# Reading the interface of a minibinder against a deazaflavin-dependent oxidoreductase

A tryptophan projects from a helix near the target's N-terminus, beside a run of leucine and phenylalanine side chains. The target is a nitroreductase family deazaflavin-dependent oxidoreductase from a Chloroflexota bacterium, and the binder is a three-helix protein of 66 residues. All structures and binding outcomes here are computed predictions, not measurements.

Target sequence: MMRSVYRSRIYRSWVPPLLRFFGPLHVRLYRALGGRLVGHLAQGGMPVLLLTTIGRSTRRERTRPIGFVPDGESWLVVGSNGALPRDPGWISNIRAHPSVFVELGRGRLAAHAAILQGPERERAWRTVASRYRFFETYQSAVRRELPLVRLRANPVS

Starting binder: DKIISKMLEKMLLKFLEDVLKEAKDPEDQKKIRKMQKEVVKVFSSNDNILEKLILVIKVLNFFPPF

Co-folded model of the target and the binder:
Amino acid sequence: MMRSVYRSRIYRSWVPPLLRFFGPLHVRLYRALGGRLVGHLAQGGMPVLLLTTIGRSTRRERTRPIGFVPDGESWLVVGSNGALPRDPGWISNIRAHPSVFVELGRGRLAAHAAILQGPERERAWRTVASRYRFFETYQSAVRRELPLVRLRANPVS
Amino acid sequence: DKIISKMLEKMLLKFLEDVLKEAKDPEDQKKIRKMQKEVVKVFSSNDNILEKLILVIKVLNFFPPF
Repeated sequence: MMRSVYRSRIYRSWVPPLLRFFGPLHVRLYRALGGRLVGHLAQGGMPVLLLTTIGRSTRRERTRPIGFVPDGESWLVVGSNGALPRDPGWISNIRAHPSVFVELGRGRLAAHAAILQGPERERAWRTVASRYRFFETYQSAVRRELPLVRLRANPVS
Repeated sequence: DKIISKMLEKMLLKFLEDVLKEAKDPEDQKKIRKMQKEVVKVFSSNDNILEKLILVIKVLNFFPPF
């Protein structure tokens, strides 16, 4: 159980620069390869999508690769933020601008992001954590409740 | 490029060694050591910087950097 690693000062000092430098590389590789080879997490083979949000203060697009769980016609994503103590910036972006874009391999879909709360969050968390038990380890490593977001494609006109 | 390749390998092995020192569970230690071996194996090849970059992403995605 990797909790001792995720809580350690040394791991947490590595995470911000790794995300800053290699996040854009992952996005570029994902797009270039159509989601092949870098479209699943090593843990459990969890599939990865690209989430694009609008920066709350910068008004610029910010794209992140995120593991997801399909749930009906929507996708569940977790604001794990490397098991760091704070929520990822894209959570605050979604609060300000819930209209987002999703890339699933190839192509870009307009979507709506809803931060789940209450009984809906509880049910969705059980779905995520039962499929990928390592999310319980992430949750145990931080004091914050990990945000859980439902992404739903906008209706096609 | 050999310079970029050596920098990436050094960075990745240092990260994995730092993390290994913090891992208390023997099964987690085995996973980290396996990744260290894979990094050495792939980076000993002189052929393909793209393969090395993909490995960096895969190793980092074992940890939850999102």

Binder helix 1 lies against that tryptophan, target W14, while helix 3 crosses target F22, L25 and H26 before ending in a short tail. Edited positions always belong to the binder, and the residues they touch to the target. Each variant is compared with the parent sequence, the best design so far.

## I32->W, L53->A, L60->A, F63->E

I32 touches target M2, L53 touches L25, L60 covers L18 and F22, and F63 meets M2 and Y11. What follows from enlarging the first, trimming both leucines and charging the last?

Result: Predicted affinity is far lower. The binder shifts, and of the new residues only A60 makes more than a glancing contact. Lost hydrophobic packing is a likely cause.

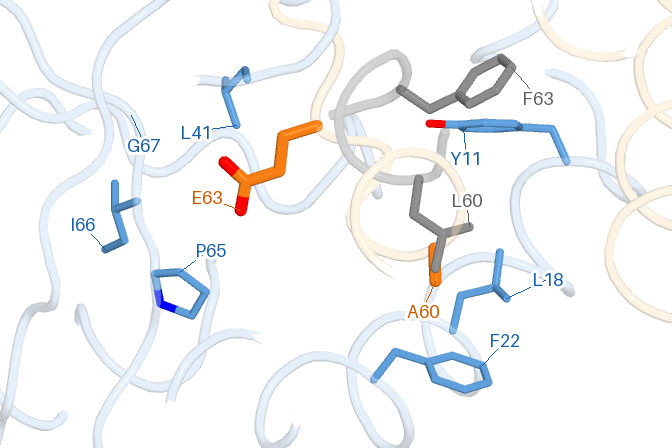
F63->E and L60->A near target Y11, L18 and F22, with old side chains gray, new ones orange and target residues blue. Throughout, dashed lines are the polar contacts of just the one model drawn; only those that persist from model to model count as bonds in the text.

## L53->R, L60->G, F62->I, P65->R

Both leucines face the target's hydrophobic helix, F62 rests on A42 and Q43, and binder P65 touches L19. How do two arginines, a glycine and an isoleucine fare here?

Result: The variant comes out far behind in the prediction, with no reliable placement. Charges beside leucines and a helix-loosening glycine may both contribute.

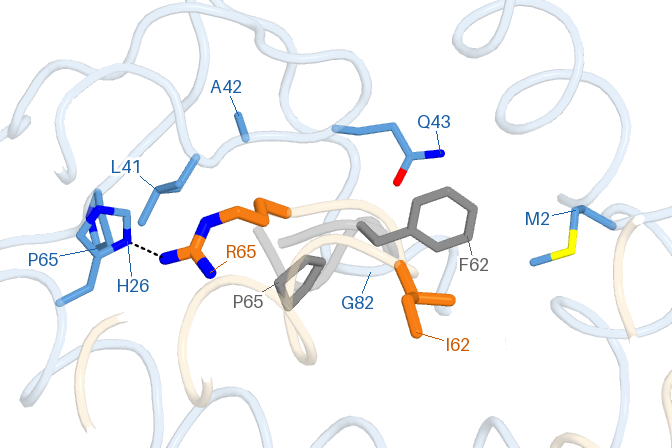
P65->R and F62->I, with target L41, A42 and Q43.

## I32->L, K58->F, P65->I, F66->W

I32 meets target M2, K58 grazes L37 and A42, binder P65 meets L19, and F66 lies on target P65 and I66. What does more hydrophobic bulk do?

Result: Predicted affinity is about the same. F58 settles on A42, I65 adds V15, and W66 reaches L19, F22 and H26, while L32 lets go of M2. The extra contacts bring no evident net benefit.

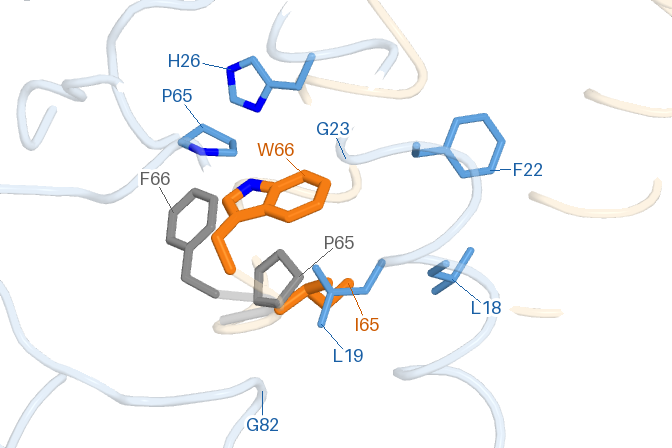
F66->W and P65->I, with target L19, F22 and H26.

## I4->F, E22->V, N61->A, F66->Y

I4 has no lasting contact, E22 lies against target V5, S8 and I10, N61 hydrogen-bonds to H26, and F66 meets target P65. What happens when two polar side chains go and the tail gains a hydroxyl?

Result: The prediction is essentially level. V22 keeps the glutamate's contacts, and F4 stays unengaged. Y66 hydrogen-bonds to H26, perhaps replacing the bond that A61 cannot make.

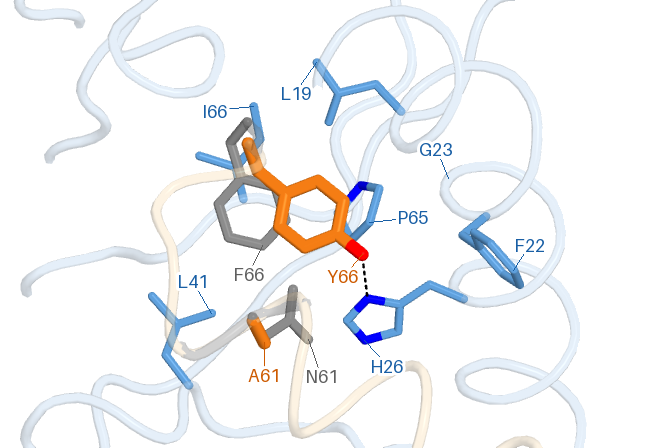
F66->Y and N61->A, with target L19, H26 and L41.

## K24->W, I57->Y, P64->H, F66->L

K24 touches target S4, I57 sits among L25, H26 and V38, P64 meets Y6, G82 and Y138, and F66 lies on the target strand. How does redistributing aromatic rings play out?

Result: The edits are expected to reduce affinity. Y57 hydrogen-bonds to the backbone of F22 and H26 but leaves L25 and V38, and the tail loses its backbone bonds to G82. The new bonds may not repay those losses.

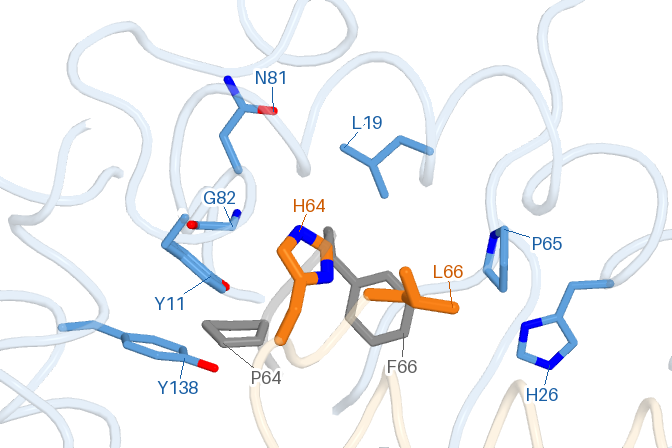
F66->L and P64->H, with target H26, G82 and Y138.

## E22->V, N61->A, F62->Y, F66->Y

E22, N61 and F66 touch target V5, H26 and P65, respectively. What if their earlier edits return alongside a hydroxyl on F62, which rests on A42 and Q43?

Result: Predicted binding hardly moves. Y62 adds M2, and Y66 leans on H26 without a hydrogen bond, which suggests that bonding to this histidine is dispensable here.

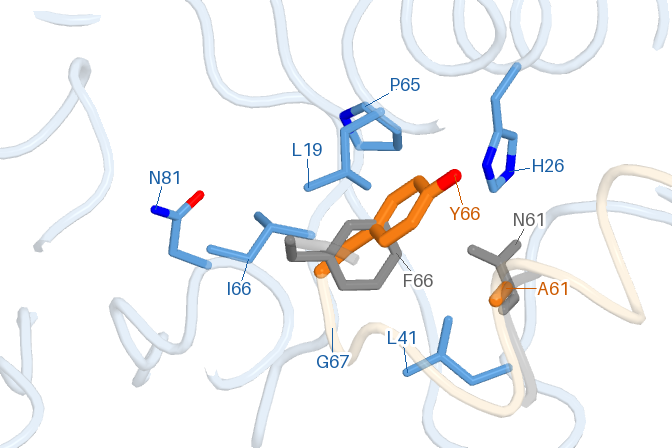
F66->Y and N61->A, with target H26, L41 and P65.

## I54->W, V56->M, L60->I, P64->S

I54 touches target V38, V56 and L60 share F22, and P64 sits by G82. What comes of reshaping this helix face and making position 64 polar?

Result: Predicted affinity is lower. The edited helix positions keep their partners, but S64 only hydrogen-bonds to G82, and binder I57 slips off L25 and V38. Poorer packing probably accounts for the drop.

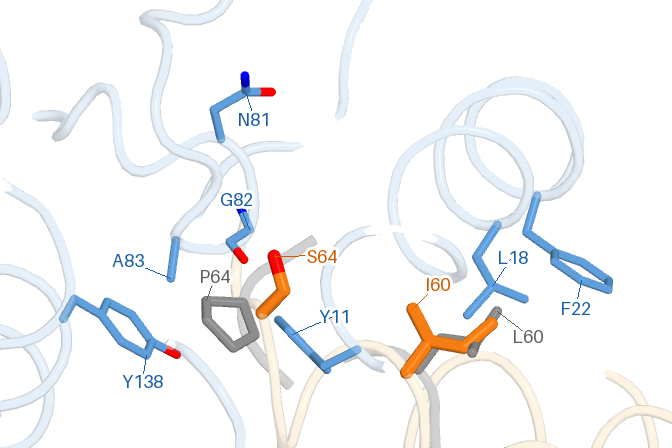
P64->S and L60->I, with target L18, F22 and G82.

## L8->V, F15->L, K24->E, F66->Y

L8 touches target F22, F15 nestles among Y11, W14 and L18, K24 meets S4, and F66 meets the strand. How do smaller helix 1 side chains fare with a reversed charge and a terminal tyrosine?

Result: They are predicted to diminish binding sharply, and no dependable pose emerges. F66->Y is tolerated in earlier variants, so suspicion falls on the other edits.

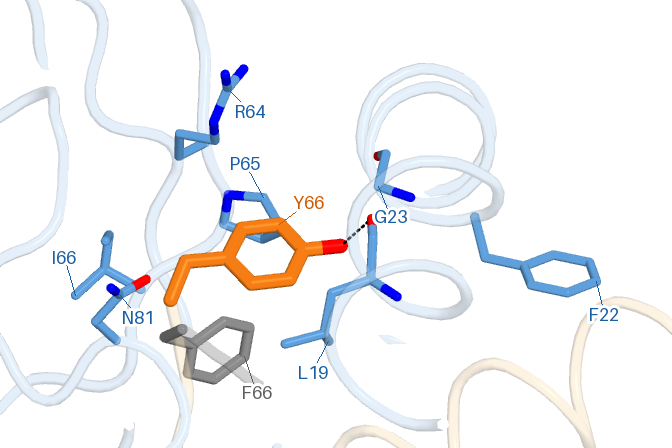
F66->Y, with target L19, P65 and I66.

## L8->D, E22->F, I57->T, P64->M

L8 and I57 cover target F22 and L25, respectively, while E22 meets V5 and P64 meets G82. What if the first pair turns polar and the second becomes larger and greasier?

Result: This variant comes out behind in the prediction. M64 reaches V15, L18 and L19, but D8 puts a charge against target F21 and F22, and T57 loses L25 and V38. Burying polar groups may outweigh the gain.

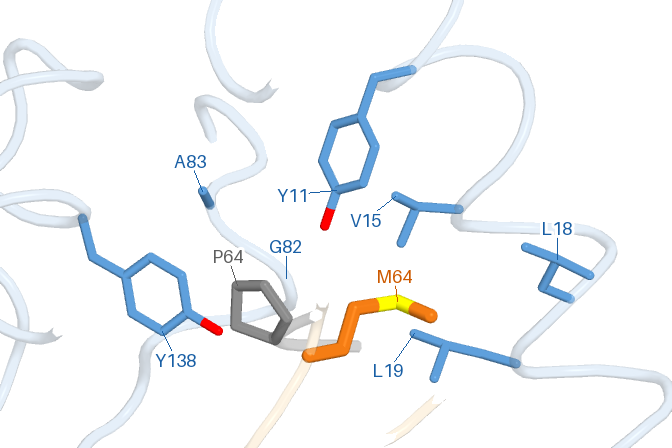
P64->M, with target V15, L18 and L19.

## F15->L, L53->I, I57->L, N61->K

F15 lies against target W14, L53 and I57 share L25, and N61 bonds to H26. What do three hydrophobic swaps and a lysine do?

Result: Predicted affinity is much lower, and the binder's position is uncertain. F15->L is shared with an earlier steep drop, hinting that the ring matters.

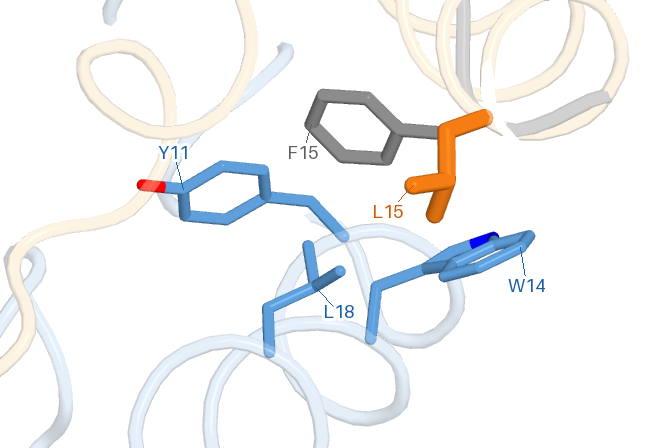
F15->L, with the variant laid onto the parent's pose beside target Y11, W14 and L18.

## F15->L, D18->A, K24->Q, V56->L

F15 and D18 both engage target W14, the latter by a hydrogen bond, while K24 touches S4 and V56 touches F22. How does leucine at 15 behave in this company?

Result: The variant again falls far behind in the prediction, without a trustworthy pose. Leucine probably cannot fill the space beside W14 as a flat ring does, although no variant tests that edit alone.

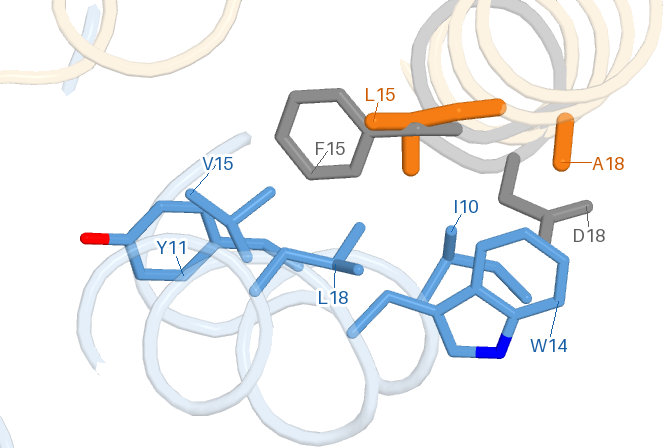
F15->L and D18->A, with target I10, W14 and L18.

## E22->V, V56->G, P64->I, F66->Y

E22 lies on target V5, V56 touches F22, and P64 and F66 both make backbone bonds to G82. What happens with valine at 22, no side chain at 56 and a remodelled tail?

Result: The combination is expected to enhance affinity, and all four edits enter the parent sequence. I64 contacts Y11, V15, L18 and L19, while Y66 meets L19 and L41 and hydrogen-bonds to H26. V22 keeps its position's partners, and G56 only brushes F22. Better burial of the tail plausibly helps, though no single edit can take the credit.

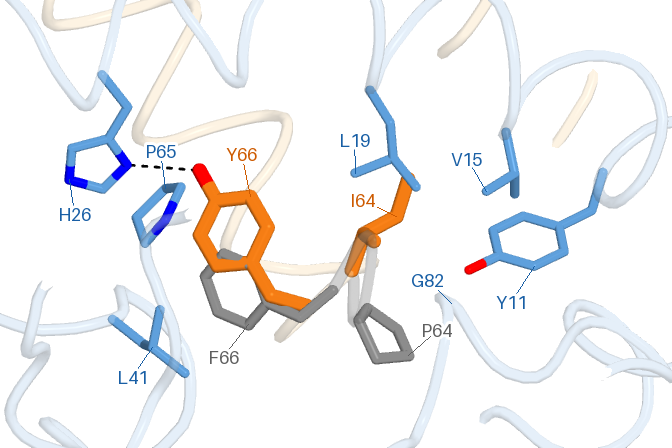
F66->Y and P64->I, with target Y11, V15, L19 and H26.

## F15->Y, G56->Y, I57->E, P65->D

F15 now touches target W14 and L18, G56 skims F22, I57 covers L25 and H26, and binder P65 meets Y138. What do two tyrosines and two acids bring?

Result: Predicted affinity is far lower. Both tyrosines find packing, E57 hydrogen-bonds to H26, and D65 bonds to G67 and S80. Stripping water from two carboxylates likely costs more than these bonds return.

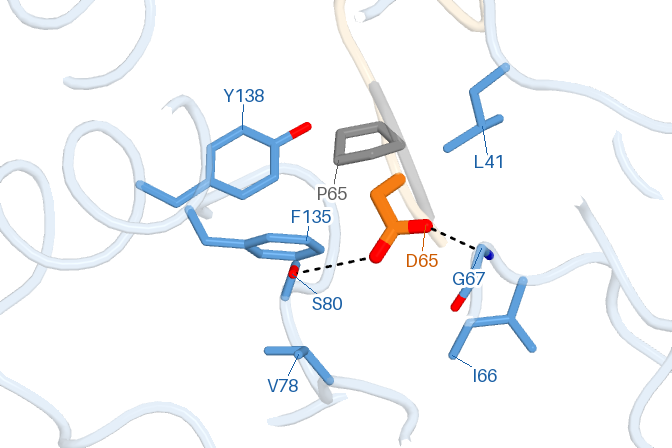
P65->D, with target G67, S80 and Y138.

## K24->Y, D28->N, L53->P, I64->M

K24 touches target S4, D28 bonds to the backbone of M1 and M2, L53 meets L25, and I64 occupies the patch around V15. How do these edits fare, with a proline entering helix 3?

Result: The prediction shows little change, and the parent sequence stays. Y24 keeps S4, N28 still bonds to M1, P53 holds L25, and M64 covers Y11, V15 and L19. Largely preserved contacts may explain the tie.

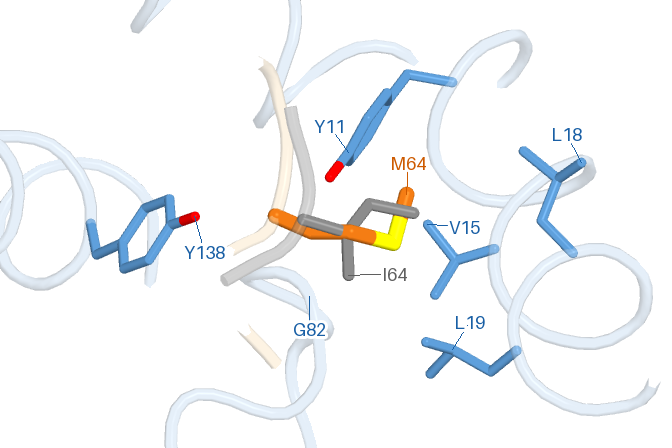
I64->M, with target Y11, V15 and L19.

## V22->L, F62->Y, I64->E, Y66->V

V22 touches target V5, F62 touches M2, and I64 and Y66 share L19. What if the first two grow while the tail gains a charge and loses a ring?

Result: The edits are predicted to diminish binding. E64 turns toward N81 and G82, and V66 retains only target P65. Uncovering the hydrophobic patch is the likely penalty.

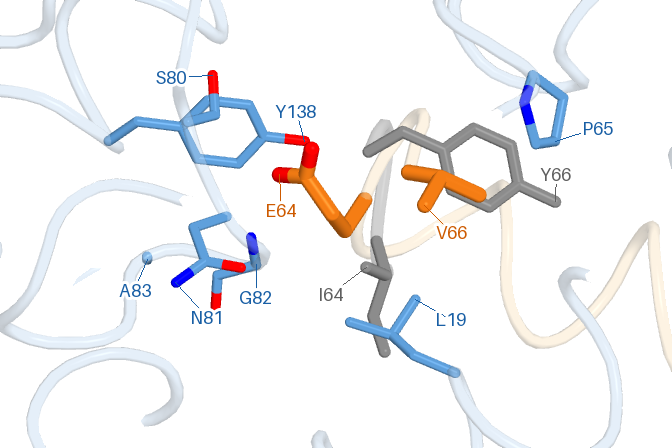
Y66->V and I64->E, with target L19, P65 and G82.

## K24->T, E27->N, I49->M, F63->V

K24 touches target S4, and F63 rests on M2 with a backbone bond to Y6. What comes of shrinking both while also changing E27 and I49, which lack stable contacts?

Result: This variant comes out ahead in the prediction and becomes the parent sequence. T24 hydrogen-bonds to S4, V63 keeps the Y6 bond and meets Y11, and binder F62 and P65 gain backbone bonds to Q43 and Y138, respectively. The smaller valine may let the tail settle, but the other edits could contribute too.

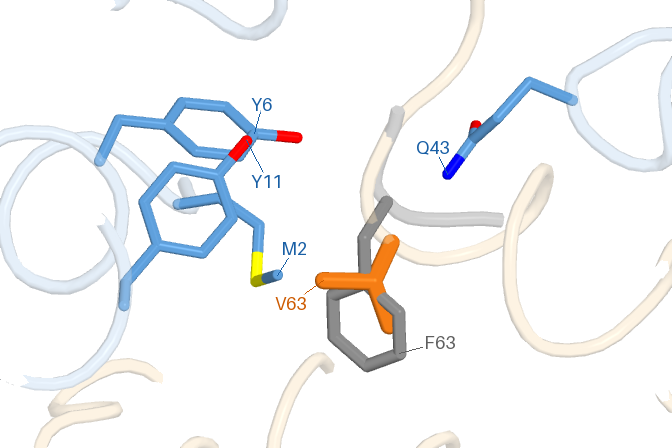
F63->V, with target M2, Y6, Y11 and Q43.

## D25->S, G56->E, F62->W, I64->L

D25 bonds to target M1, G56 lies near F22, F62 bonds to Q43, and I64 touches Y11 and V15. What follows from removing one acid, adding another and reshaping two hydrophobes?

Result: Predicted affinity is lower. W62 and L64 both find packing, but S25 loses the M1 bond and E56 presses a charge against F22, which binder L12 leaves. Either could explain the decline.

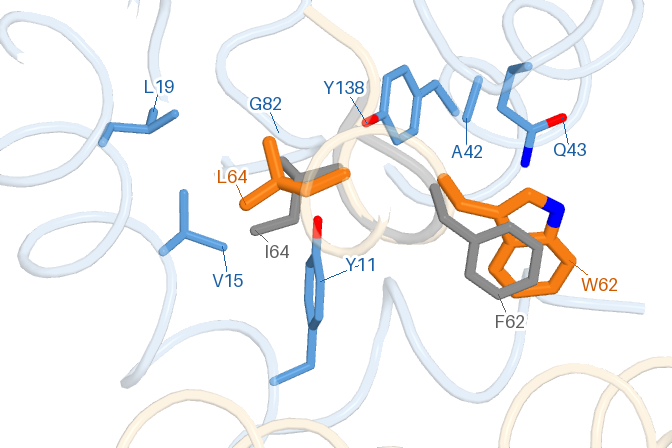
I64->L and F62->W, with target V15, L19, A42 and Q43.

## L8->M, K14->R, T24->V, I57->L

L8 touches target F22, K14 lies along W14, T24 bonds to S4, and I57 covers L25 and H26. Do such conservative edits register?

Result: They are expected to reduce affinity. M8 and R14 keep their partners, and L57 adds F22 and L41. However, V24 lacks the hydroxyl for S4 and binder P65 loses Q43 and F134. These mixed contacts give no clear explanation.

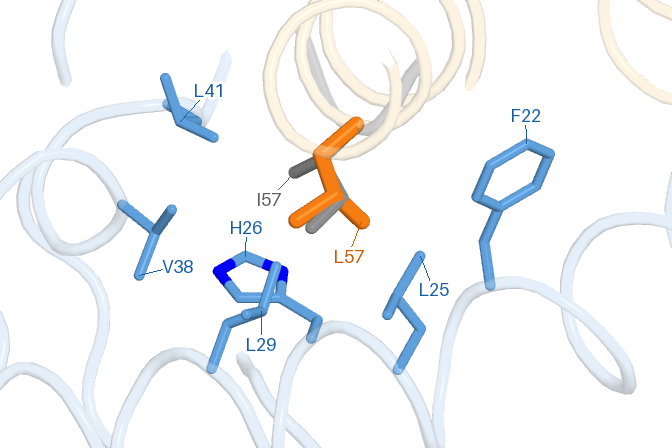
I57->L, with target F22, L25, H26 and L41.

## The resulting design and what the target wants

The best design carries E22->V, K24->T, E27->N, I49->M, V56->G, F63->V, P64->I and F66->Y. Its predicted affinity is far higher than the starting binder's, and its interface is modelled with confidence.

Final binder: DKIISKMLEKMLLKFLEDVLKVATDPNDQKKIRKMQKEVVKVFSSNDNMLEKLILGIKVLNFVIPY

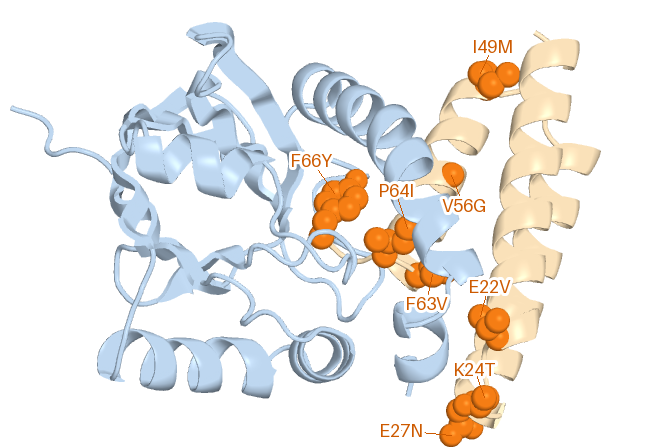
The whole final complex, with the target pale blue, the binder pale orange and side chains that differ from the start as orange spheres.

Because edits come in groups, preferences at single positions are inferences. The predictions favor a hydrophobic core of binder F15 against target W14 and L18, binder L8 and L60 against target F22, and binder I57 against target L25 and H26. Every variant that alters one of these four falls behind, even with a similar side chain.

At the tail, they favor a compact valine at 63, isoleucine at 64 toward target Y11 and V15 (methionine can be tolerated), and tyrosine at 66 beside target L19 and H26. At the rim, they favor hydrogen-bonding side chains: binder D18 to target W14, T24 to S4, and D25 and D28 to the target's N-terminal backbone. They disfavor shrinking the core, placing polar residues at 57 or 64, and setting charges against the hydrophobic face, even when new hydrogen bonds form.